# Fitting a minibinder to a Sphingomonas DUF6265 protein

A tryptophan lies on one of the strands of a DUF6265 domain-containing protein from Sphingomonas, with nonpolar neighbours close by and charged residues farther out. This is the site for our 74-residue minibinder.

Target: MRFAVAMAGLLAVAALPARAQDAASLGWLSGNWHFEAPDRRWTAEWWTEPMGGMLMGGSVTGIGGQADFFEHARIAADADGTLTYFAMPRGQAAVPFRLVRADKGEAMFENAANDFPQRIHYRREGDTLVATISTLDGARVERWHYRRR

Starting binder: PRVYSPEDQYYFELLKDKDFEFTDEEIKKMPTDALRAFLYILAELRRNADPEEYEKYQEQFERLLEEYEKRAAR

Here is the predicted structure of the unmutated complex.
């Protein structure tokens, strides 16, 4: 009886790490983010504060005074509890990217079955946010060096 | 960031082909949102291009940008 109770307690503690990655831990991603590129190209990306286990976000890309691309997004737990980045480029069906790594000011989401990207990575340092998309092997990479507004 | 749709990924591979070139008629007839999408893709290809491919992507970018700006000047 004493040994069985102690073993049950240890098993419960071992299950806690799987729950450490919730939406509230991504509050550092919230804000309005802006990137200027050569030739008058630009991207604006935004994320809400975490609200009820979810962050809502999206992006708009354009040239000069005109937008040409938009994406809706959300970050929320999937059915199995894994924090998942859902991307809806041009309002199309959601493409899920599951969280595979998180640290202070950093999050990495992956979908090996997607054509491009297969990885979405964010790193924040102060008023800068670097968003990187890539293939899993890193052979193809696109990057935004955002500034907060 | 930007997740590529299947159509955008197809166009990325098409424009990456060193033998591909838009005709003048294709540029004139394409919808304006297609022009902007191709300009984005060409800029990304240009960023990573070696010197030989850079000139190709830049020339195509300039041809499409000229048409885009012509339409925007209305």
């Amino acid at each position: 009886m004493r040994f069985a109770v102690a073993m049950a307690g240890l098993l419960a503690v071992a299950a806690l790490p799987a729950r450490a990655q919730d939406a509230a831990s991504l509050g550092w991603l919230s804000g309005n983010w802006h990137f200027e590129a050569p030739d008058r190209r630009w991207t604006a990306e935004w994320w809400t504060e975490p609200m009820g286990g979810m962050l809502m976000g999206g992006s708009v890309t354009g040239i000069g005074g005109q937008a040409d691309f938009f994406e809706h997004a959300r970050i929320a737990a999937d059915a199995d509890g894994t924090l998942t980045y859902f991307a809806m480029p041009r309002g199309q069906a959601a493409v899920p990217f599951r969280l595979v790594r998180a640290d202070k000011g950093e999050a990495m989401f992956e979908n090996a079955a997607n054509d491009f990207p297969q990885r979405i990575h964010y790193r924040r340092e102060g008023d800068t946010l670097v968003a990187t998309i890539s293939t899993l092997d890193g052979a193809r990479v696109e990057r935004w060096h955002y500034r907060r507004r | 960031p930007r997740v590529y749709s299947p159509e955008d990924q197809y166009y990325f591979e098409l424009l990456k082909d060193k033998d591909f070139e838009f005709t003048d008629e294709e540029i004139k007839k394409m919808p304006t949102d297609a022009l902007r999408a191709f300009l984005y893709i060409l800029a990304e290809l240009r960023r990573n291009a070696d010197p030989e491919e850079y000139e190709k992507y830049q020339e195509q970018f300039e041809r499409l940008l000229e048409e885009y700006e012509k339409r925007a000047a209305r």

Structures and outcomes alike are computed, with each effect inferred from a predicted complex rather than measured. Edits always name binder residues, and each design is built on, and compared with, the running best.

## The N-terminal tail and first helix

Do Q9H, F12W, L39D and E44K do anything to predicted binding? Yes, they weaken it greatly. In the starting binder, Q9 hydrogen-bonds to the target's R140 and F12 rests against it, while L39 meets target I63 and E44 lies near target E142. The variant cannot be placed reliably, so its contacts are unknown. Putting a charge against nonpolar I63 is one possible cost.

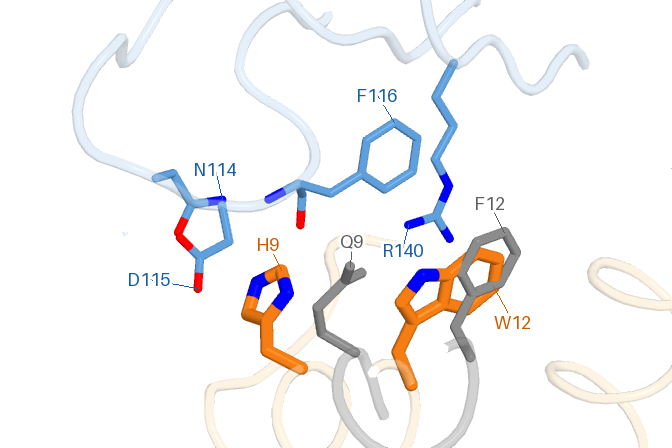
Q9H and F12W near target D115 and R140, with old side chains gray, new ones orange and target residues blue. These views use one predicted model apiece and draw its polar contacts as dashes; the text goes by what most predictions agree on, which may be fewer bonds.

What is the impact of Y4D, F12Y, F61M and E69K? Predicted binding falls sharply, leaving no dependable model. The binder's Y4 ordinarily lies against target F116 and hydrogen-bonds to E142, which an aspartate might repel. E69K also reverses a charge paired with the target's R40. Either could contribute.

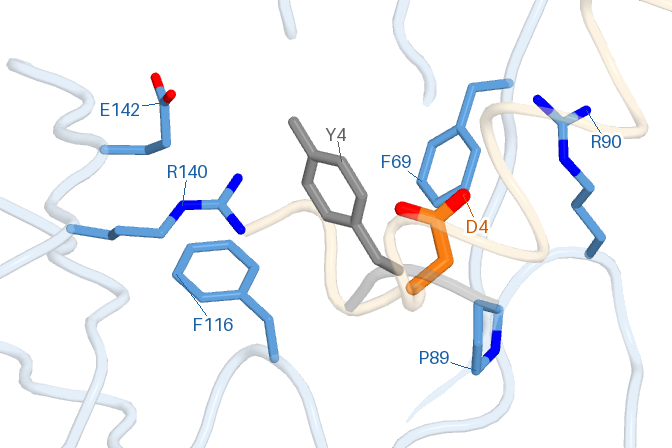
Y4D beside target F116, R140 and E142.

Would you expect P1G, A37H and A43S to loosen the binder's hold? Yes, the predicted hold is far looser, and the binder's position becomes uncertain. Its P1 normally sits in a pocket lined by the target's I120, Y122, A131, I133 and W144. Glycine has no side chain to fill that space, though the other edits may share the blame.

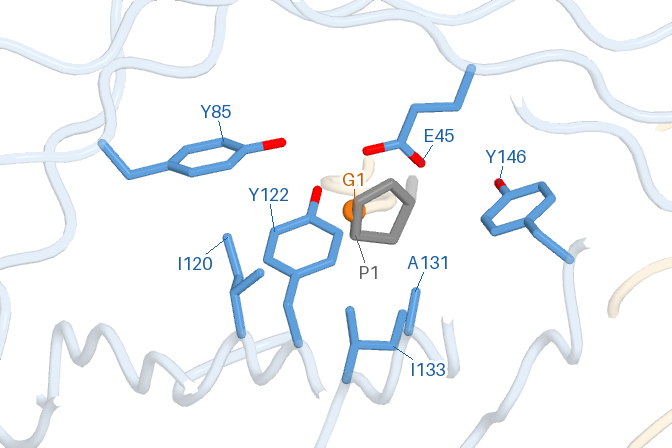
P1G among target I120, Y122, A131 and I133.

Do P1I, F12Y and R36M hurt binding? No, they are predicted to help, and this becomes the running best. The binder's I1 occupies the pocket, reaches target Y85 and adds backbone hydrogen bonds to E45 and Y146. Y12 stays against target R140. M36 gives up the arginine's hydrogen bond to target A67 but remains against I63, a natural partner for methionine. No edit can be credited alone.

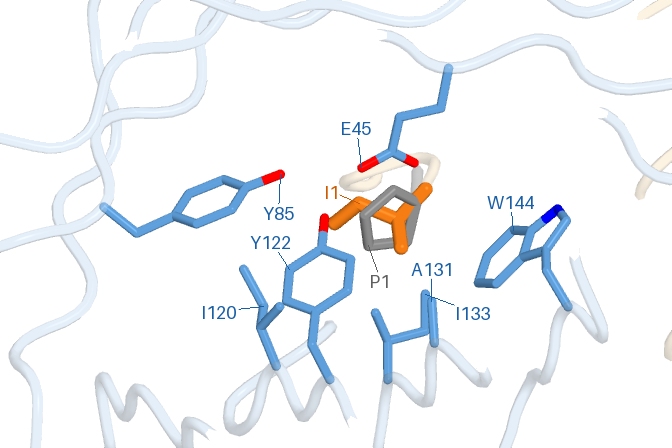
P1I among target E45, Y85, Y122 and W144.

Does S5Y change binding at all? Yes, it weakens predicted binding. The binder's serine only grazes the target's P89, R90 and Q92, whereas tyrosine leans on Q92 and hydrogen-bonds to it. That looks like a gain, so the contacts leave the loss unexplained.

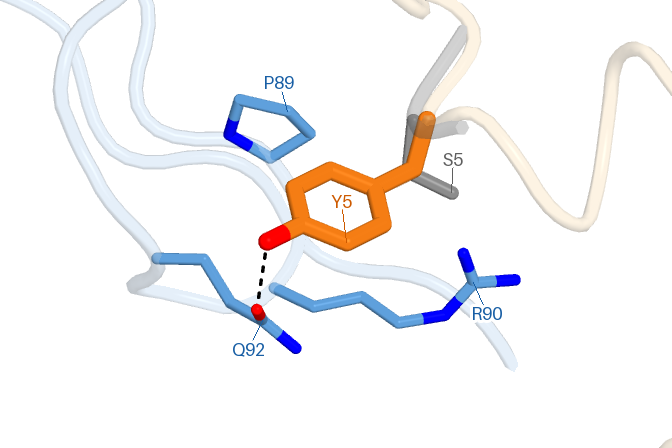
S5Y beside target P89, R90 and Q92.

How do I1H, D8Y and R46A affect binding strength? It is predicted to drop steeply, and no trustworthy arrangement emerges. Histidine brings a polar ring to the largely nonpolar pocket. The other edits remove salt bridges, from binder D8 to target R90 and from binder R46 to target D39. Their separate costs are unknown.

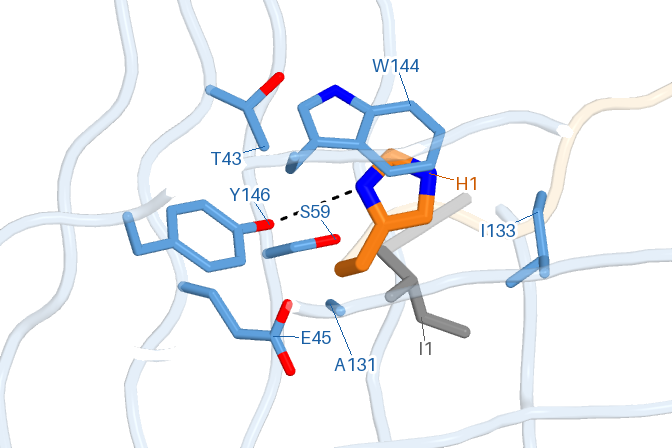
I1H near target E45, S59, W144 and Y146.

Should R2W, V3H, Y12E and F61E loosen the hold? Yes, the modelled hold is much looser, with no settled placement. In the running best, V3 nestles among the target's A87, P89, F97 and P117, where histidine may be too large and polar. F61E also puts an acid where the binder meets target D39.

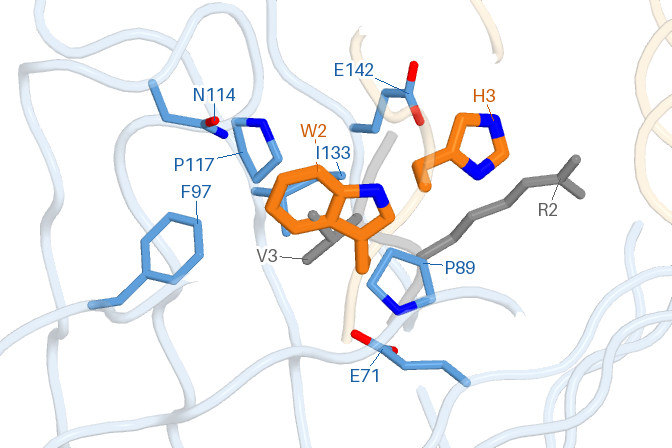
V3H and R2W near target E71, P89, F97 and P117.

## The later helices and the target's I63 and D68

Does A37T hurt binding? No, it improves predicted binding and joins the running best. Alanine merely brushes the target's R90. Threonine hydrogen-bonds to both R90 and D68, and its backbone also bonds to D68. A small hydroxyl-bearing side chain seems well suited to these charged neighbours. The gain comes even though binder R46 loses its salt bridge to target D39.

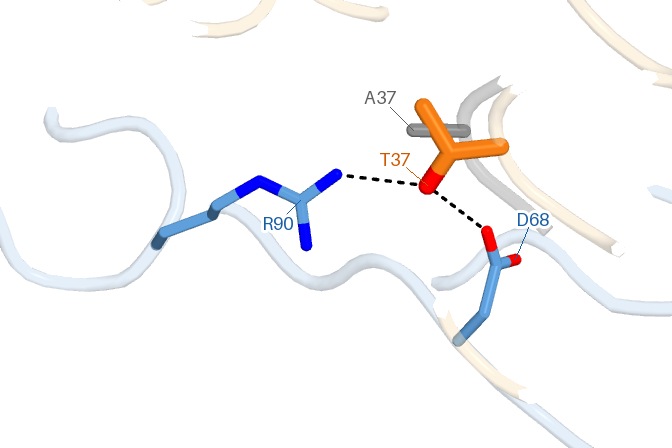
A37T beside target D68 and R90.

Do Y4A, Y40Q, E44S and A72E make any difference? Yes, predicted binding weakens. The binder's A4 keeps the backbone hydrogen bond to target F116, but both tyrosines' contacts with target E142 disappear. New interactions form: Q40 hydrogen-bonds to target D68, S44 to E142, and E72 pairs with R40. They apparently cannot offset the losses, which may centre on the missing rings.

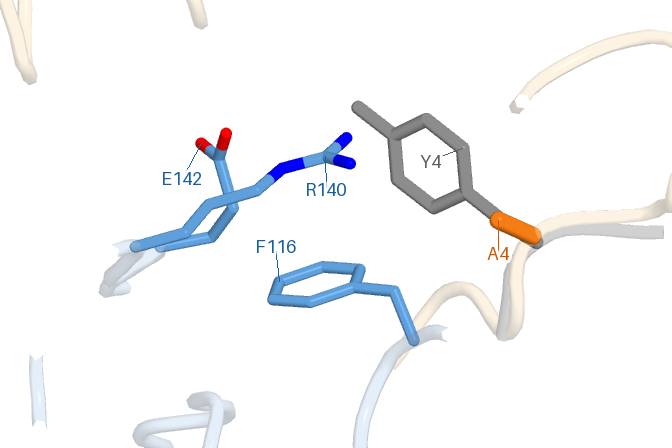
Y4A near target F116, R140 and E142.

What impact does Y68F have? Predicted binding is about the same, so the running best keeps its tyrosine. Phenylalanine loses the hydrogen bond to the backbone of target I63, but still lies against that residue and also meets Q66. The hydroxyl appears dispensable.

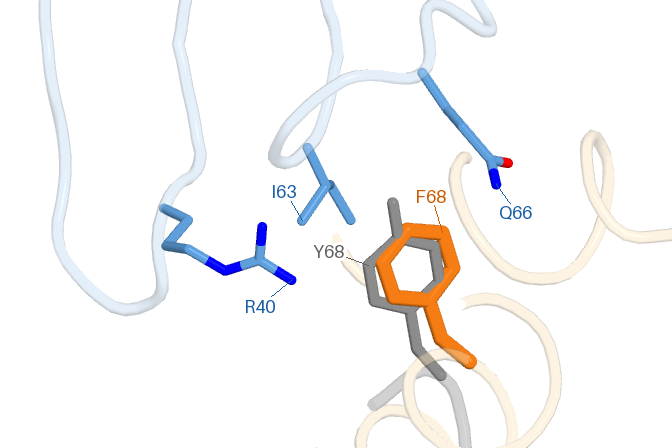
Y68F beside target I63 and Q66.

Would you expect S5T, Q9E, L39I and A72E to loosen the hold? No, they tighten it in the prediction, and all are carried forward. The binder's T5 settles against target P89, R90 and Q92, and I39 keeps the contact with I63. E9 turns a hydrogen bond with target R140 into a salt bridge. E72 pairs with target R40 as binder E69 lets go, and binder R2 gains a bridge to target D68. Better charge matching is a plausible reason, though no edit is isolated.

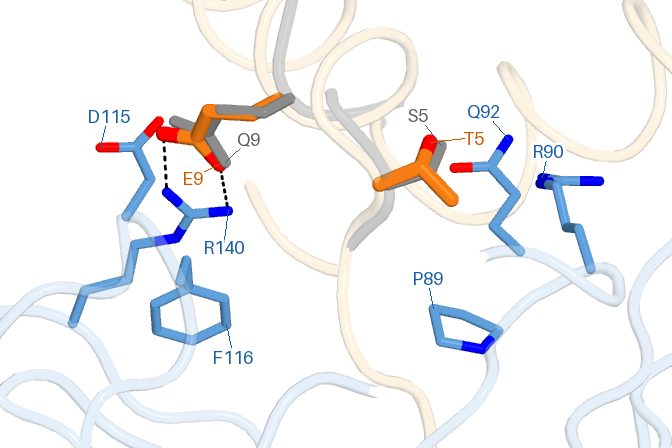
Q9E and S5T near target P89, R90, Q92 and R140.

## The tail's pocket and the charged rim

Do I1V, R2E, V3A and T37V hurt binding? Yes, predicted binding suffers badly, and the complex cannot be modelled with confidence. Binder positions 1 and 3 both shrink, probably leaving nonpolar space unfilled. R2E places an acid by the target's acidic D68, and T37V removes the hydroxyl suited to D68 and R90. Any of these could matter.

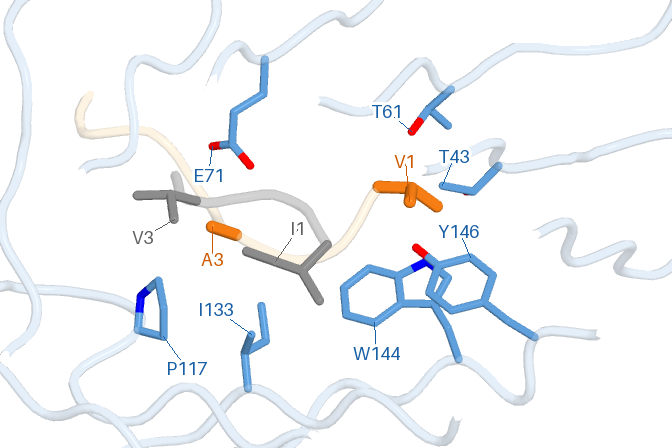
I1V and V3A, laid onto the earlier design's pose, near target P117, I133 and W144.

Does E69A do anything to binding? Not really: it is predicted to be neutral, and is not kept. The binder's E69 by now only skims target R40, and alanine makes no lasting contact. With binder E72 supplying the salt bridge, the older glutamate seems to be spare.

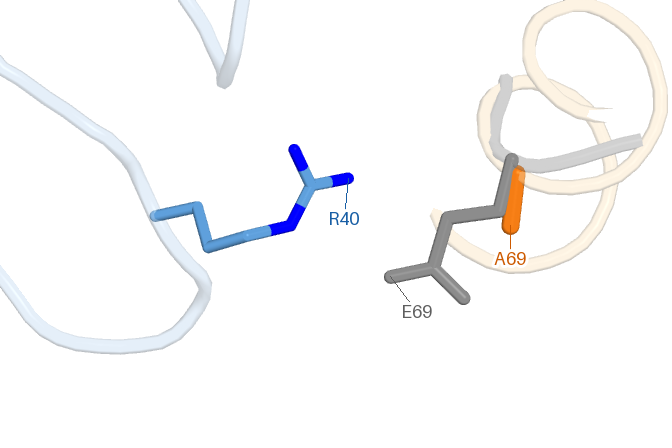
E69A near target R40.

What does I1P, restoring the original residue, do to binding strength? The prediction is essentially unchanged, and I1 stays. Proline gives up the backbone hydrogen bonds to target E45 and Y146, and binder R2 loses its salt bridge. Yet proline still bonds to target S59 and touches I120, Y122, I133 and W144. Filling the pocket may matter more than isoleucine's extra bonds.

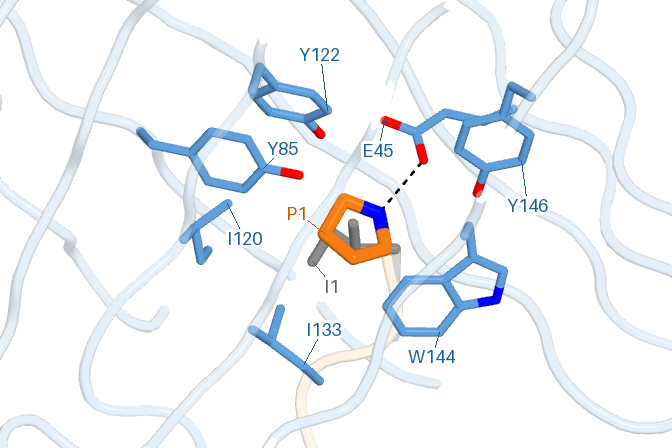
I1P among target I120, Y122, I133 and W144.

Would R2A, Y40S, E44M and L65M loosen the hold? Yes, the computed hold loosens. The binder's A2 still touches target F69 and W144 but cannot form the bridge to D68. S40 loses the tyrosine's contacts with target T61 and E142, while M44 stays against E142 and M65 shifts from D39 to I63. That bridge also vanished harmlessly with I1P, so suspicion falls more on Y40S, without proof.

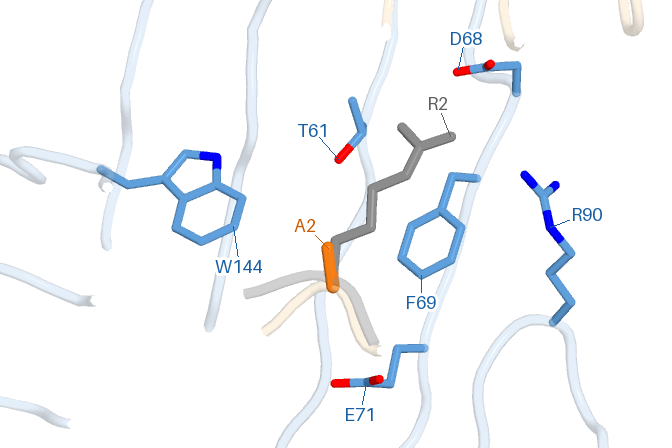
R2A near target D68, F69 and W144.

Do P6L, M36R, E44D and E72L hurt binding? Yes, predicted binding is far weaker, and the model finds no convincing fit. Leucine cannot keep E72's salt bridge to target R40, and M36R returns a charge to the target's G62–D68 stretch. But earlier designs dock with arginine at binder position 36 and without E72, so these changes explain the collapse poorly.

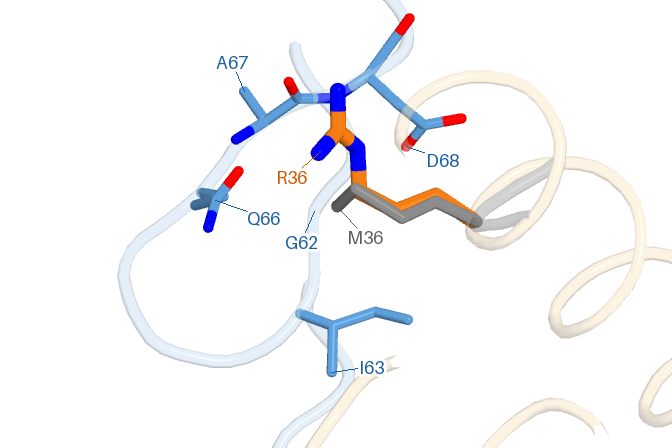
M36R, laid onto the earlier design's pose, near target G62, I63, A67 and D68.

## What this target wants

The best design overall carries P1I, S5T, Q9E, F12Y, R36M, A37T, L39I and A72E. It is predicted to bind far better than the start, with a confidently modelled interface.

Final binder: IRVYTPEDEYYYELLKDKDFEFTDEEIKKMPTDALMTFIYILAELRRNADPEEYEKYQEQFERLLEEYEKREAR

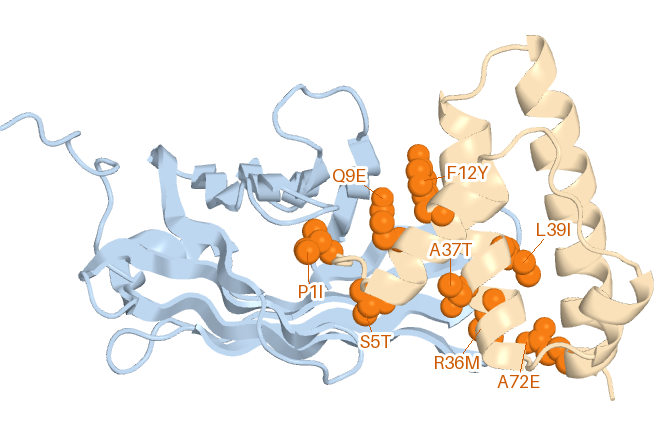
The final complex, with the target pale blue, the binder pale orange and side chains that differ from the start as orange spheres.

The predictions favor a binder whose tail fills the target's nonpolar hollows: isoleucine or proline at position 1 beside W144, and valine at 3 beside F97. They also favor keeping tyrosines at binder positions 4 and 40 against target E142, and nonpolar side chains at 36 and 39 against I63, where either phenylalanine or tyrosine serves at 68.

Around this core, they favor acids at binder positions 8, 9 and 72, facing target R90, R140 and R40. Threonine at 37, linking target D68 and R90, is the clearest single gain.

They disfavor tyrosine at binder position 5, despite its added hydrogen bond. On the weaker evidence of combined edits, they also argue against shrinking the side chains at 1 and 3, putting histidine in either place, or trading Y4 and Y40 for smaller residues.